Student: The target is an LprI-like N-terminal domain-containing protein from Advenella kashmirensis (LprI is a lysozyme inhibitor).

Target sequence: MVFAYPGNESYAATQGDMNQAANTDYKKADARLNKVYREVLNKLEASQKTDLKAAQNAWIQYRDLDCKFQSSGAQGGSIQAMLVAGCLTDKTKARADELNTLLQCQEGDVSCVTAP

Starting nanobody, numbered sequentially along the chain: QVQLVETGGGLVQAGGSLRLSCAASGRTSNTRVNAWFRQAPGTEREFVALIGSYDITGYADSVKGRFVISRDNDKNMAYLQMNSLKSEDTAIYYCGAGEIPFAFDEIITDEVDYWGQGTQVTVSS

Predicted complex (target, then binder):
């Protein structure tokens, strides 16, 4: 997205500026996901860690492929990078929220893999 | 199995440059993240740089603006261009690779699936 103030080009944001801002947002979401992921891993037994790692790897493959699909209307254009980063951000936030529920398990809840 | 081999280390004067290479072989099709770490004597191995999904990169604060990570997935190569080298950059440099994403700012060594053997970089003043 680019906007300009008529008669003053110094106010225009470039597509490169918007792409960098989108990458910064993705990096924040990625950092949060990885923090939650490590906290969940620390609550798991060895075989459960293996299962979570496999699930996370499959989720990443899904995320990257789906974001490629969702951004394909802008393929070859400079806006595609911004759309991809936004898609990655949204999905990464959702995954972090999903994993965060495992940090809130009540003691003795057998339906929750991380329950004490 | 993935095997990683680093090359390009050596002795360089402060202010100089080196380019490290990491060649990957084996089942490389699912390796989604390439990373560089380093270890100076008496310290823990520390994160330097990574390149992940869509070639989005991350760097340790100590190397930002001086080091550039890149890769060529067709050749199964990852690279670390090191510019404006300082004596505190002296370390064994390790390439790492993983199938699982890691945070751009706090990758720990337990999260790396595959390691190279390391290559020495020595920066003289």
């Amino acid at each position: 997205m680019v906007f300009a103030y008529p008669g003053n080009e110094s106010y225009a944001a470039t597509q490169g500026d918007m792409n960098q801002a989108a990458n910064t947002d993705y990096k924040k979401a990625d950092a949060r996901l990885n923090k939650v992921y490590r906290e969940v891993l620390n609550k798991l037994e060895a075989s459960q860690k293996t299962d979570l790692k496999a699930a996370q790897n499959a989720w990443i493959q899904y995320r990257d492929l789906d974001c490629k699909f969702q951004s394909s209307g802008a393929q070859g254009g400079s806006i595609q990078a911004m759309l991809v980063a936004g898609c990655l951000t949204d999905k990464t936030k959702a995954r972090a929220d999903e994993l965060n529920t495992l940090l809130q398990c009540q003691e003795g809840d057998v339906s929750c893999v991380t329950a004490p | 199995q993935v095997q990683l081999v680093e090359t390009g280390g050596g002795l360089v004067q402060a202010g100089g440059s080196l380019r490290l290479s990491c060649a990957a072989s084996g089942r490389t099709s699912n390796t989604r993240v390439n990373a560089w770490f380093r270890q100076a004597p008496g310290t823990e191995r520390e994160f330097v740089a990574l390149i992940g999904s869509y070639d989005i990169t991350g760097y340790a604060d100590s190397v930002k603006g001086r080091f550039v990570i890149s890769r060529d997935n067709d050749k199964n190569m990852a690279y670390l261009q090191m510019n404006s080298l300082k004596s505190e950059d002296t370390a064994i440099y390790y390439c790492g690779a993983g199938e699982i994403p890691f945070a751009f700012d706090e990758i720990i060594t337990d999260e790396v699936d595959y390691w190279g053997q390391g290559t020495q970089v020595t920066v003289s003043s």

Tutor: All structures and outcomes here are computed predictions, with no experiment behind them.

Student: What does E106→D do in the nanobody's CDR3?

Tutor: It is favored by the calculation and becomes the reference, the best design so far. The backbone hydrogen bond to target R38 stays, and aspartate adds a salt bridge, perhaps because its shorter side chain places the charge better. Binder R32 also gains a hydrogen bond to target N57.

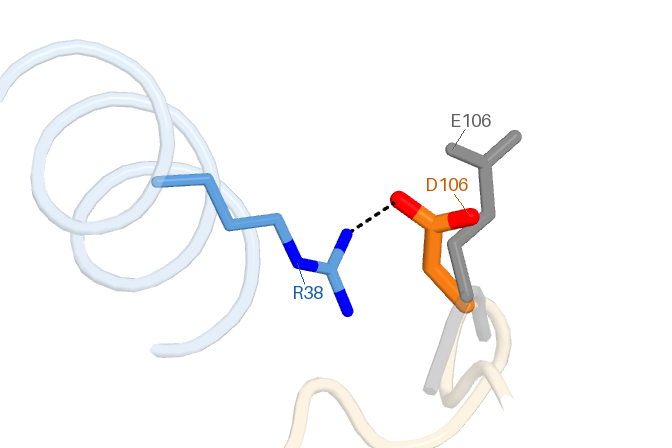
E106→D beside target R38, with the old side chain gray, the new one orange and the target blue. In every panel, a dashed line is a polar contact in that particular model; the text follows the consensus of the predictions, so the two can differ.

Student: What about I107→F + I108→L, next along the loop?

Tutor: The calculation sees little difference, so the reference stays. Both isoleucines only graze target R38. Phenylalanine does likewise, while leucine settles against it, but this extra contact brings no net benefit.

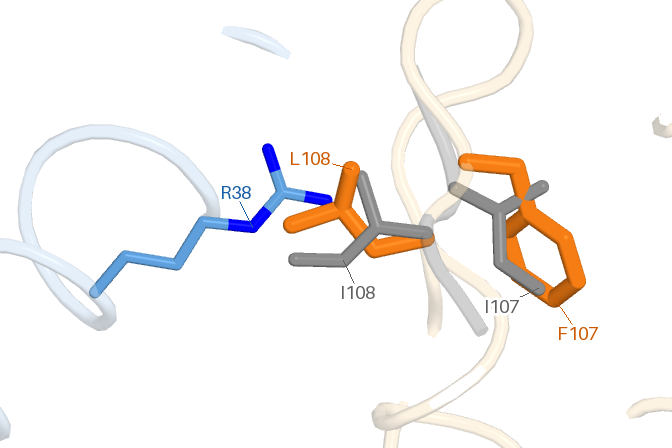
I107→F + I108→L near target R38.

Student: And S53→Q in CDR2 + P101→L in CDR3?

Tutor: That variant is strongly disfavored, with no reliable binding pose predicted. In the reference, S53 hydrogen-bonds to target R63 and D64, and P101 rests against target Q56 and I60. Larger side chains may crowd either site, and removing proline may loosen the loop.

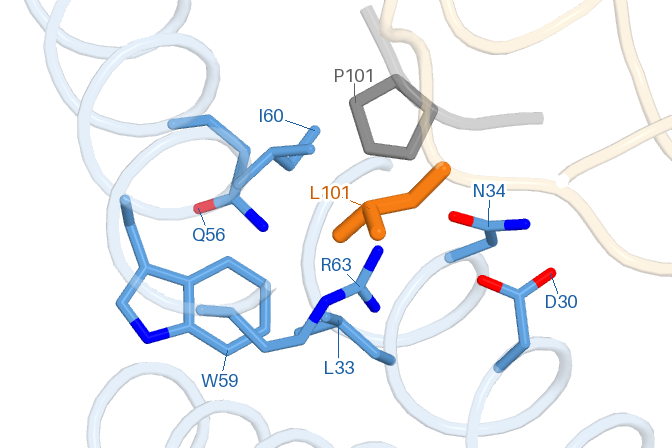
P101→L among target D30, Q56, I60 and R63.

Student: How does P101→E + E111→Q fare?

Tutor: It is heavily disfavored, and the model cannot place it with confidence. Glutamine lacks the charge for E111's salt bridge to target R38, while glutamate puts a charge where proline meets the target's hydrophobic I60. Either could be responsible.

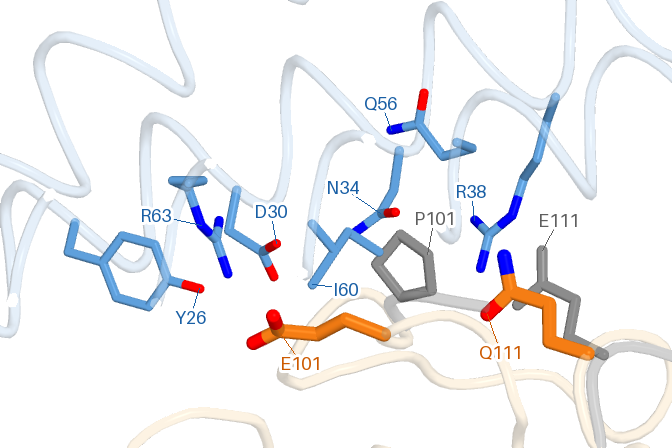
P101→E + E111→Q laid onto the earlier design's pose, with target R38, Q56 and I60.

Student: What happens with S53→R + F104→T?

Tutor: The calculation strongly disfavors it and finds no convincing pose. Arginine brings bulk and positive charge beside target R63. Threonine removes the aromatic ring that lies against target Y26, K27 and D30. Their effects cannot be separated.

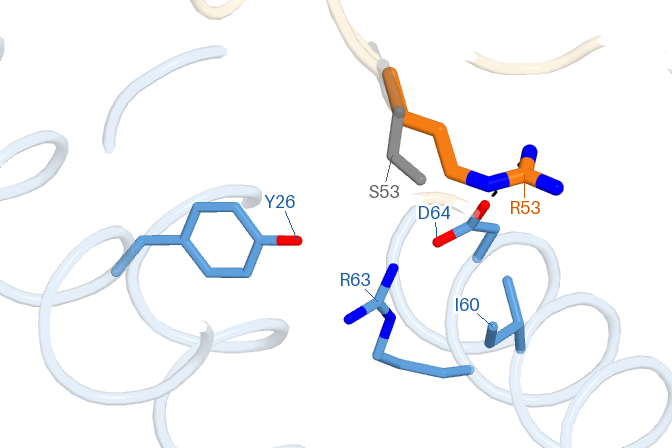
S53→R near target Y26, R63 and D64.

Student: And E99→R + F102→R in CDR3?

Tutor: This pair is strongly disfavored, leaving the pose uncertain. In the reference, E99 only brushes target N57, and F102 hydrogen-bonds through its backbone to target N34. Those contacts do not explain such a loss, though two long, positive side chains may be hard to accommodate.

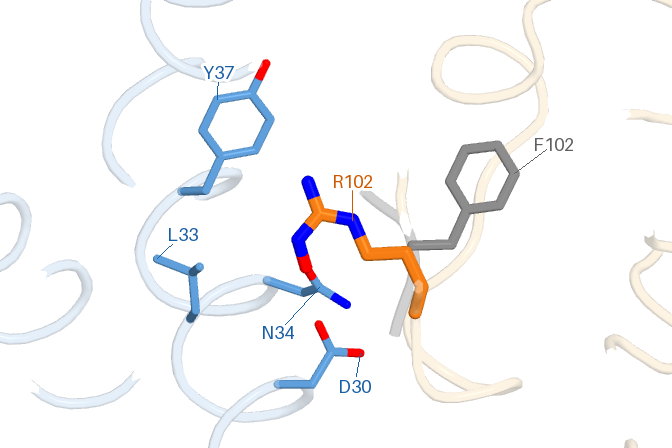
F102→R near target D30, N34 and Y37.

Student: What about F102→G alone?

Tutor: It comes out about level and is not kept. Glycine preserves the backbone bond to target N34, suggesting the ring is dispensable. Binder A103 gains a backbone hydrogen bond to target D30, while binder R32 loses its bond to N57 and P101 its contact with I60.

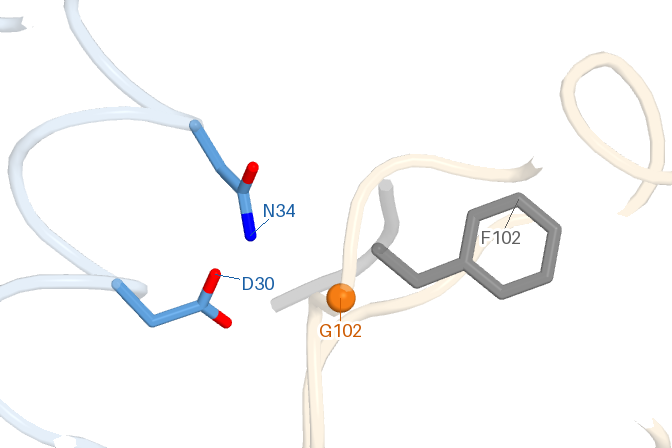
F102→G beside target D30 and N34.

Student: How does P101→E + D106→E do?

Tutor: It is sharply disfavored, without a dependable pose. The starting design binds in the model with E106, so undoing that earlier gain seems insufficient to explain this. Suspicion falls on losing P101's fit against target Q56 and I60.

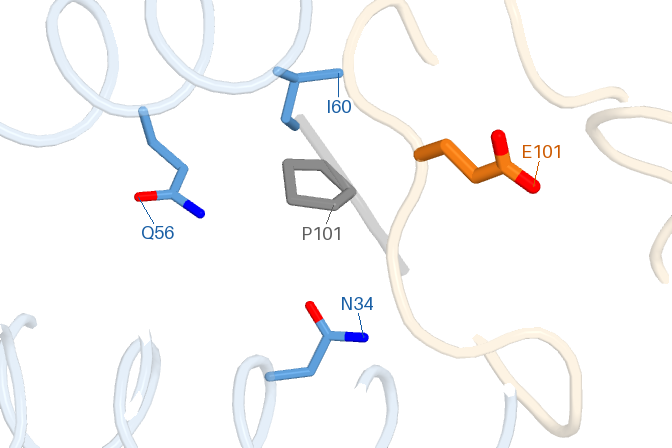
P101→E near target N34, Q56 and I60.

Student: And E99→K + D106→G?

Tutor: The calculation has no real preference, so the reference stands. Glycine gives up the salt bridge to target R38 but keeps the backbone bond. K99 lies against target N57, and binder I100 and I108 gain contacts with I60 and R38, which may compensate.

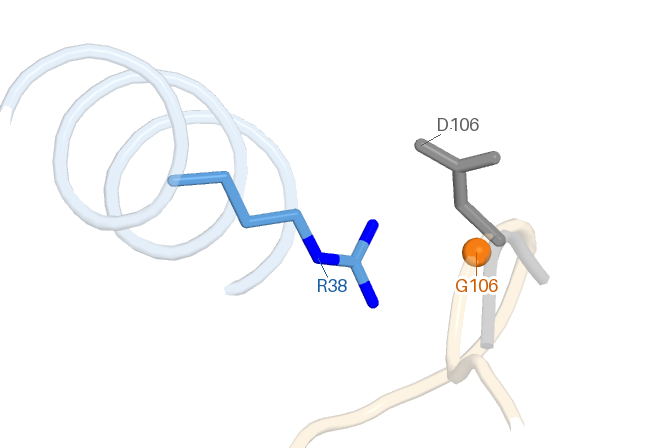
D106→G beside target R38.

Student: What about I56→T in CDR2 + P101→V?

Tutor: These are strongly disfavored, and no trustworthy pose emerges. Threonine offers target Y26 less hydrophobic surface than isoleucine. Valine is small and nonpolar but cannot constrain the backbone as proline does. Either change may matter.

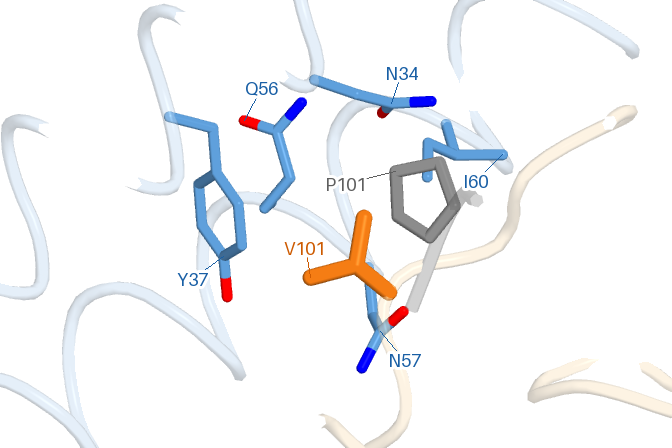
P101→V near target Q56, N57 and I60.

Student: What does Y54→H in CDR2 + I108→R do?

Tutor: The calculation favors it, making it the new reference. Histidine keeps tyrosine's hydrogen bond to the target's D64 backbone and its contacts with D64, V84 and L88, while trading a hydrogen bond to K68 for side-by-side contact. R108 lies against target R38 despite their like charges, and binder F102 loses its bond to N34. The contacts do not reveal which replacement helps.

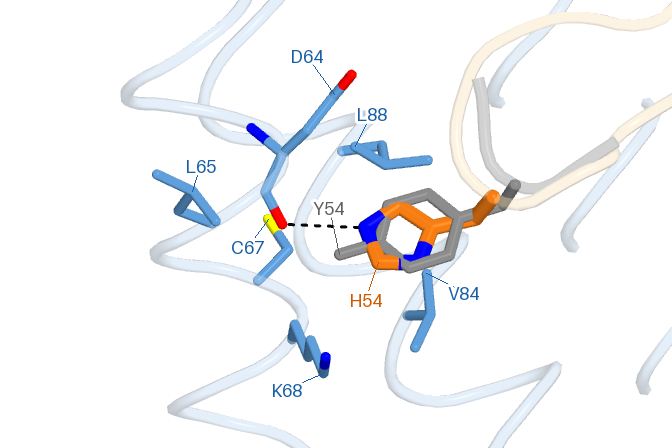
Y54→H among target D64, K68, V84 and L88.

Student: And P101→D by itself?

Tutor: It is disfavored by a wide margin. Aspartate replaces proline's contact with target I60 with a hydrogen bond to Y26 and a salt bridge to R63, but sits near the target's negative D30. Meanwhile, binder S53 loses both hydrogen bonds and H54 loses its bond to D64. The new polar contacts seem to come at the expense of CDR2's grip.

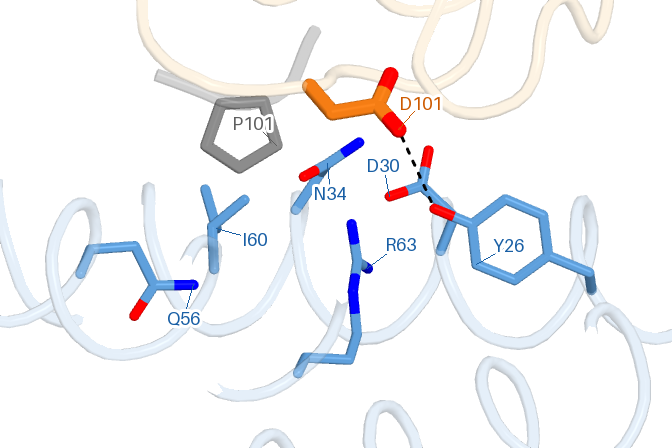
P101→D among target Y26, D30, I60 and R63.

Student: How about R32→N in CDR1 + A103→G in CDR3?

Tutor: This variant is favored and takes over as the reference. Asparagine retains arginine's hydrogen bond to target N57 and contact with I60, while glycine touches target N34 more lightly than alanine. Binder S29 gains a backbone hydrogen bond to Q61, and binder E99 and I100 gain contacts with K53 and Q56. The smaller residues may together let the loops settle closer.

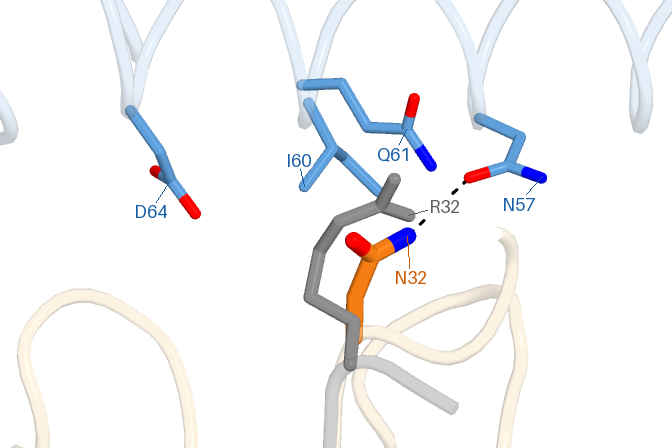
R32→N near target N57, I60 and Q61.

Student: What about G52→Q in CDR2 + T109→P in CDR3?

Tutor: The result is essentially unchanged, and neither is kept. Q52 adds a hydrogen bond to target Y26, where glycine makes no lasting contact, and position 109 stays off the target. A new hydrogen bond need not help, since polar groups must shed water to form it.

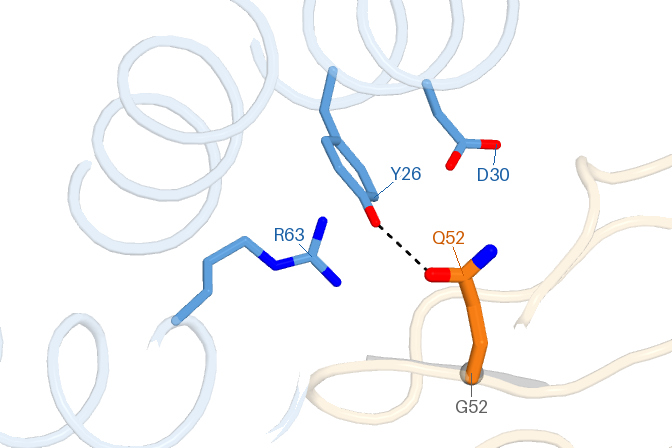
G52→Q near target Y26, D30 and R63.

Student: And I107→A?

Tutor: The calculation is indifferent, so the reference remains. Neither side chain touches the target consistently. Binder D106 loses its backbone bond to target R38, at no evident cost.

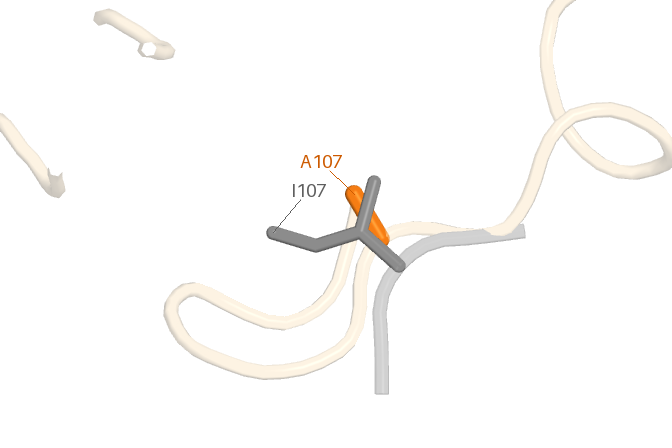
I107→A, with no target residue close enough to draw.

Student: How does F104→H + D106→L fare?

Tutor: It is strongly disfavored. Histidine fails to hold phenylalanine's contacts with target Y26, K27 and D30, and leucine keeps only the backbone bond to R38. Since a variant with G106 tolerates losing that salt bridge, F104 is the likelier cause, though leucine's bulk could contribute.

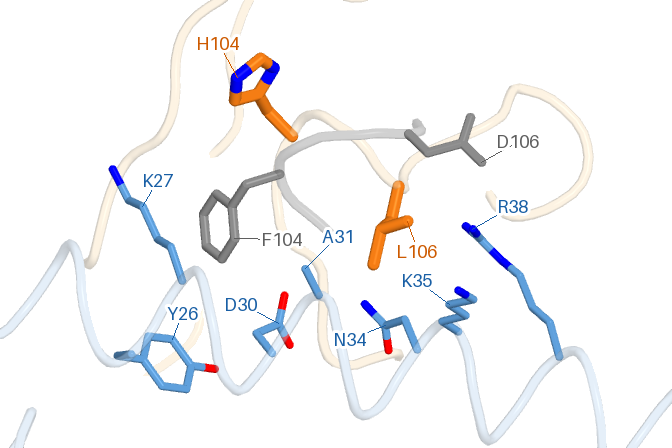
F104→H + D106→L near target Y26, K27, D30 and R38.

Student: What about H54→F + I100→P?

Tutor: The calculation disfavors this pair. Phenylalanine keeps histidine's neighbors and adds target C67, but cannot hydrogen-bond to the D64 backbone. I100 spans target Y37, K53, Q56, N57 and I60, whereas proline only skims the last two. Binder S29 and N32 lose contacts too, so the cost may be shared.

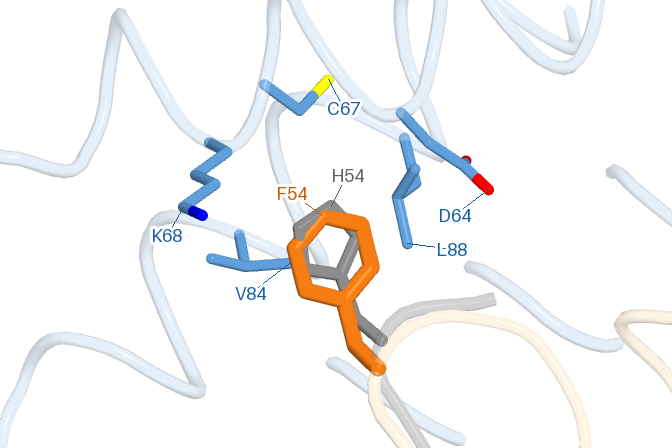
H54→F among target D64, C67, K68, V84 and L88.

Student: And E99→K + R108→T?

Tutor: They are heavily disfavored, with no credible pose. E99 now lies against target K53, where lysine could be repelled, and threonine may be too short to maintain R108's contact with target R38. An earlier variant tolerates K99, so the surrounding design or the pairing probably matters.

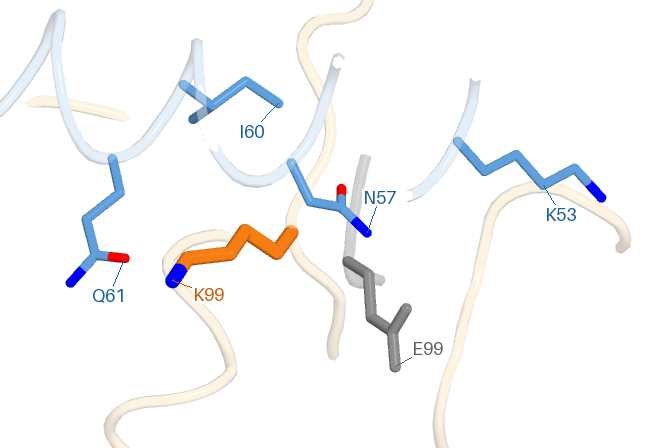
E99→K near target K53, N57, I60 and Q61.

Student: Which design is best overall?

Tutor: The one carrying R32→N + Y54→H + A103→G + E106→D + I108→R. The calculation favors it greatly over the start and models its interface with confidence.

Final sequence: QVQLVETGGGLVQAGGSLRLSCAASGRTSNTNVNAWFRQAPGTEREFVALIGSHDITGYADSVKGRFVISRDNDKNMAYLQMNSLKSEDTAIYYCGAGEIPFGFDDIRTDEVDYWGQGTQVTVSS

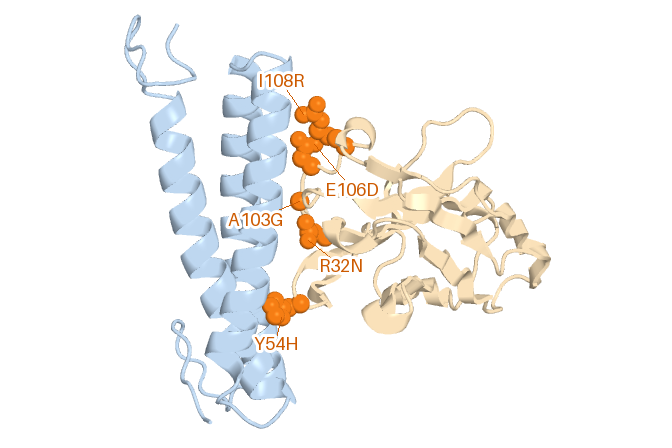
The final complex, with the target pale blue, the binder pale orange and side chains that differ from the start as orange spheres.

Student: So what does this target want from a binder?

Tutor: The predictions favor nonpolar CDR3 side chains against its helices: I100 across target Y37, K53, Q56, N57 and I60, P101 against I60, and F104 over Y26, K27 and D30. Every variant that replaces P101 or F104 does far worse, though only P101→D isolates the effect.

In CDR2, they favor a small hydrogen-bonding S53 for target R63 and D64, a hydrophobic I56 against Y26, and a ring at 54 that can hydrogen-bond to the D64 backbone while touching V84 and L88. In CDR1, N32 suits target N57, and S29's backbone meets Q61.

Binder acids complement the target's positive residues, D106 and E111 at R38 and D113 at K53, although the bridge from 106 can be traded away. Binder positions 102 and 107 tolerate smaller side chains. The predictions argue against enlarging S53, putting an acid at 101, or giving up the nonpolar contacts for polar ones.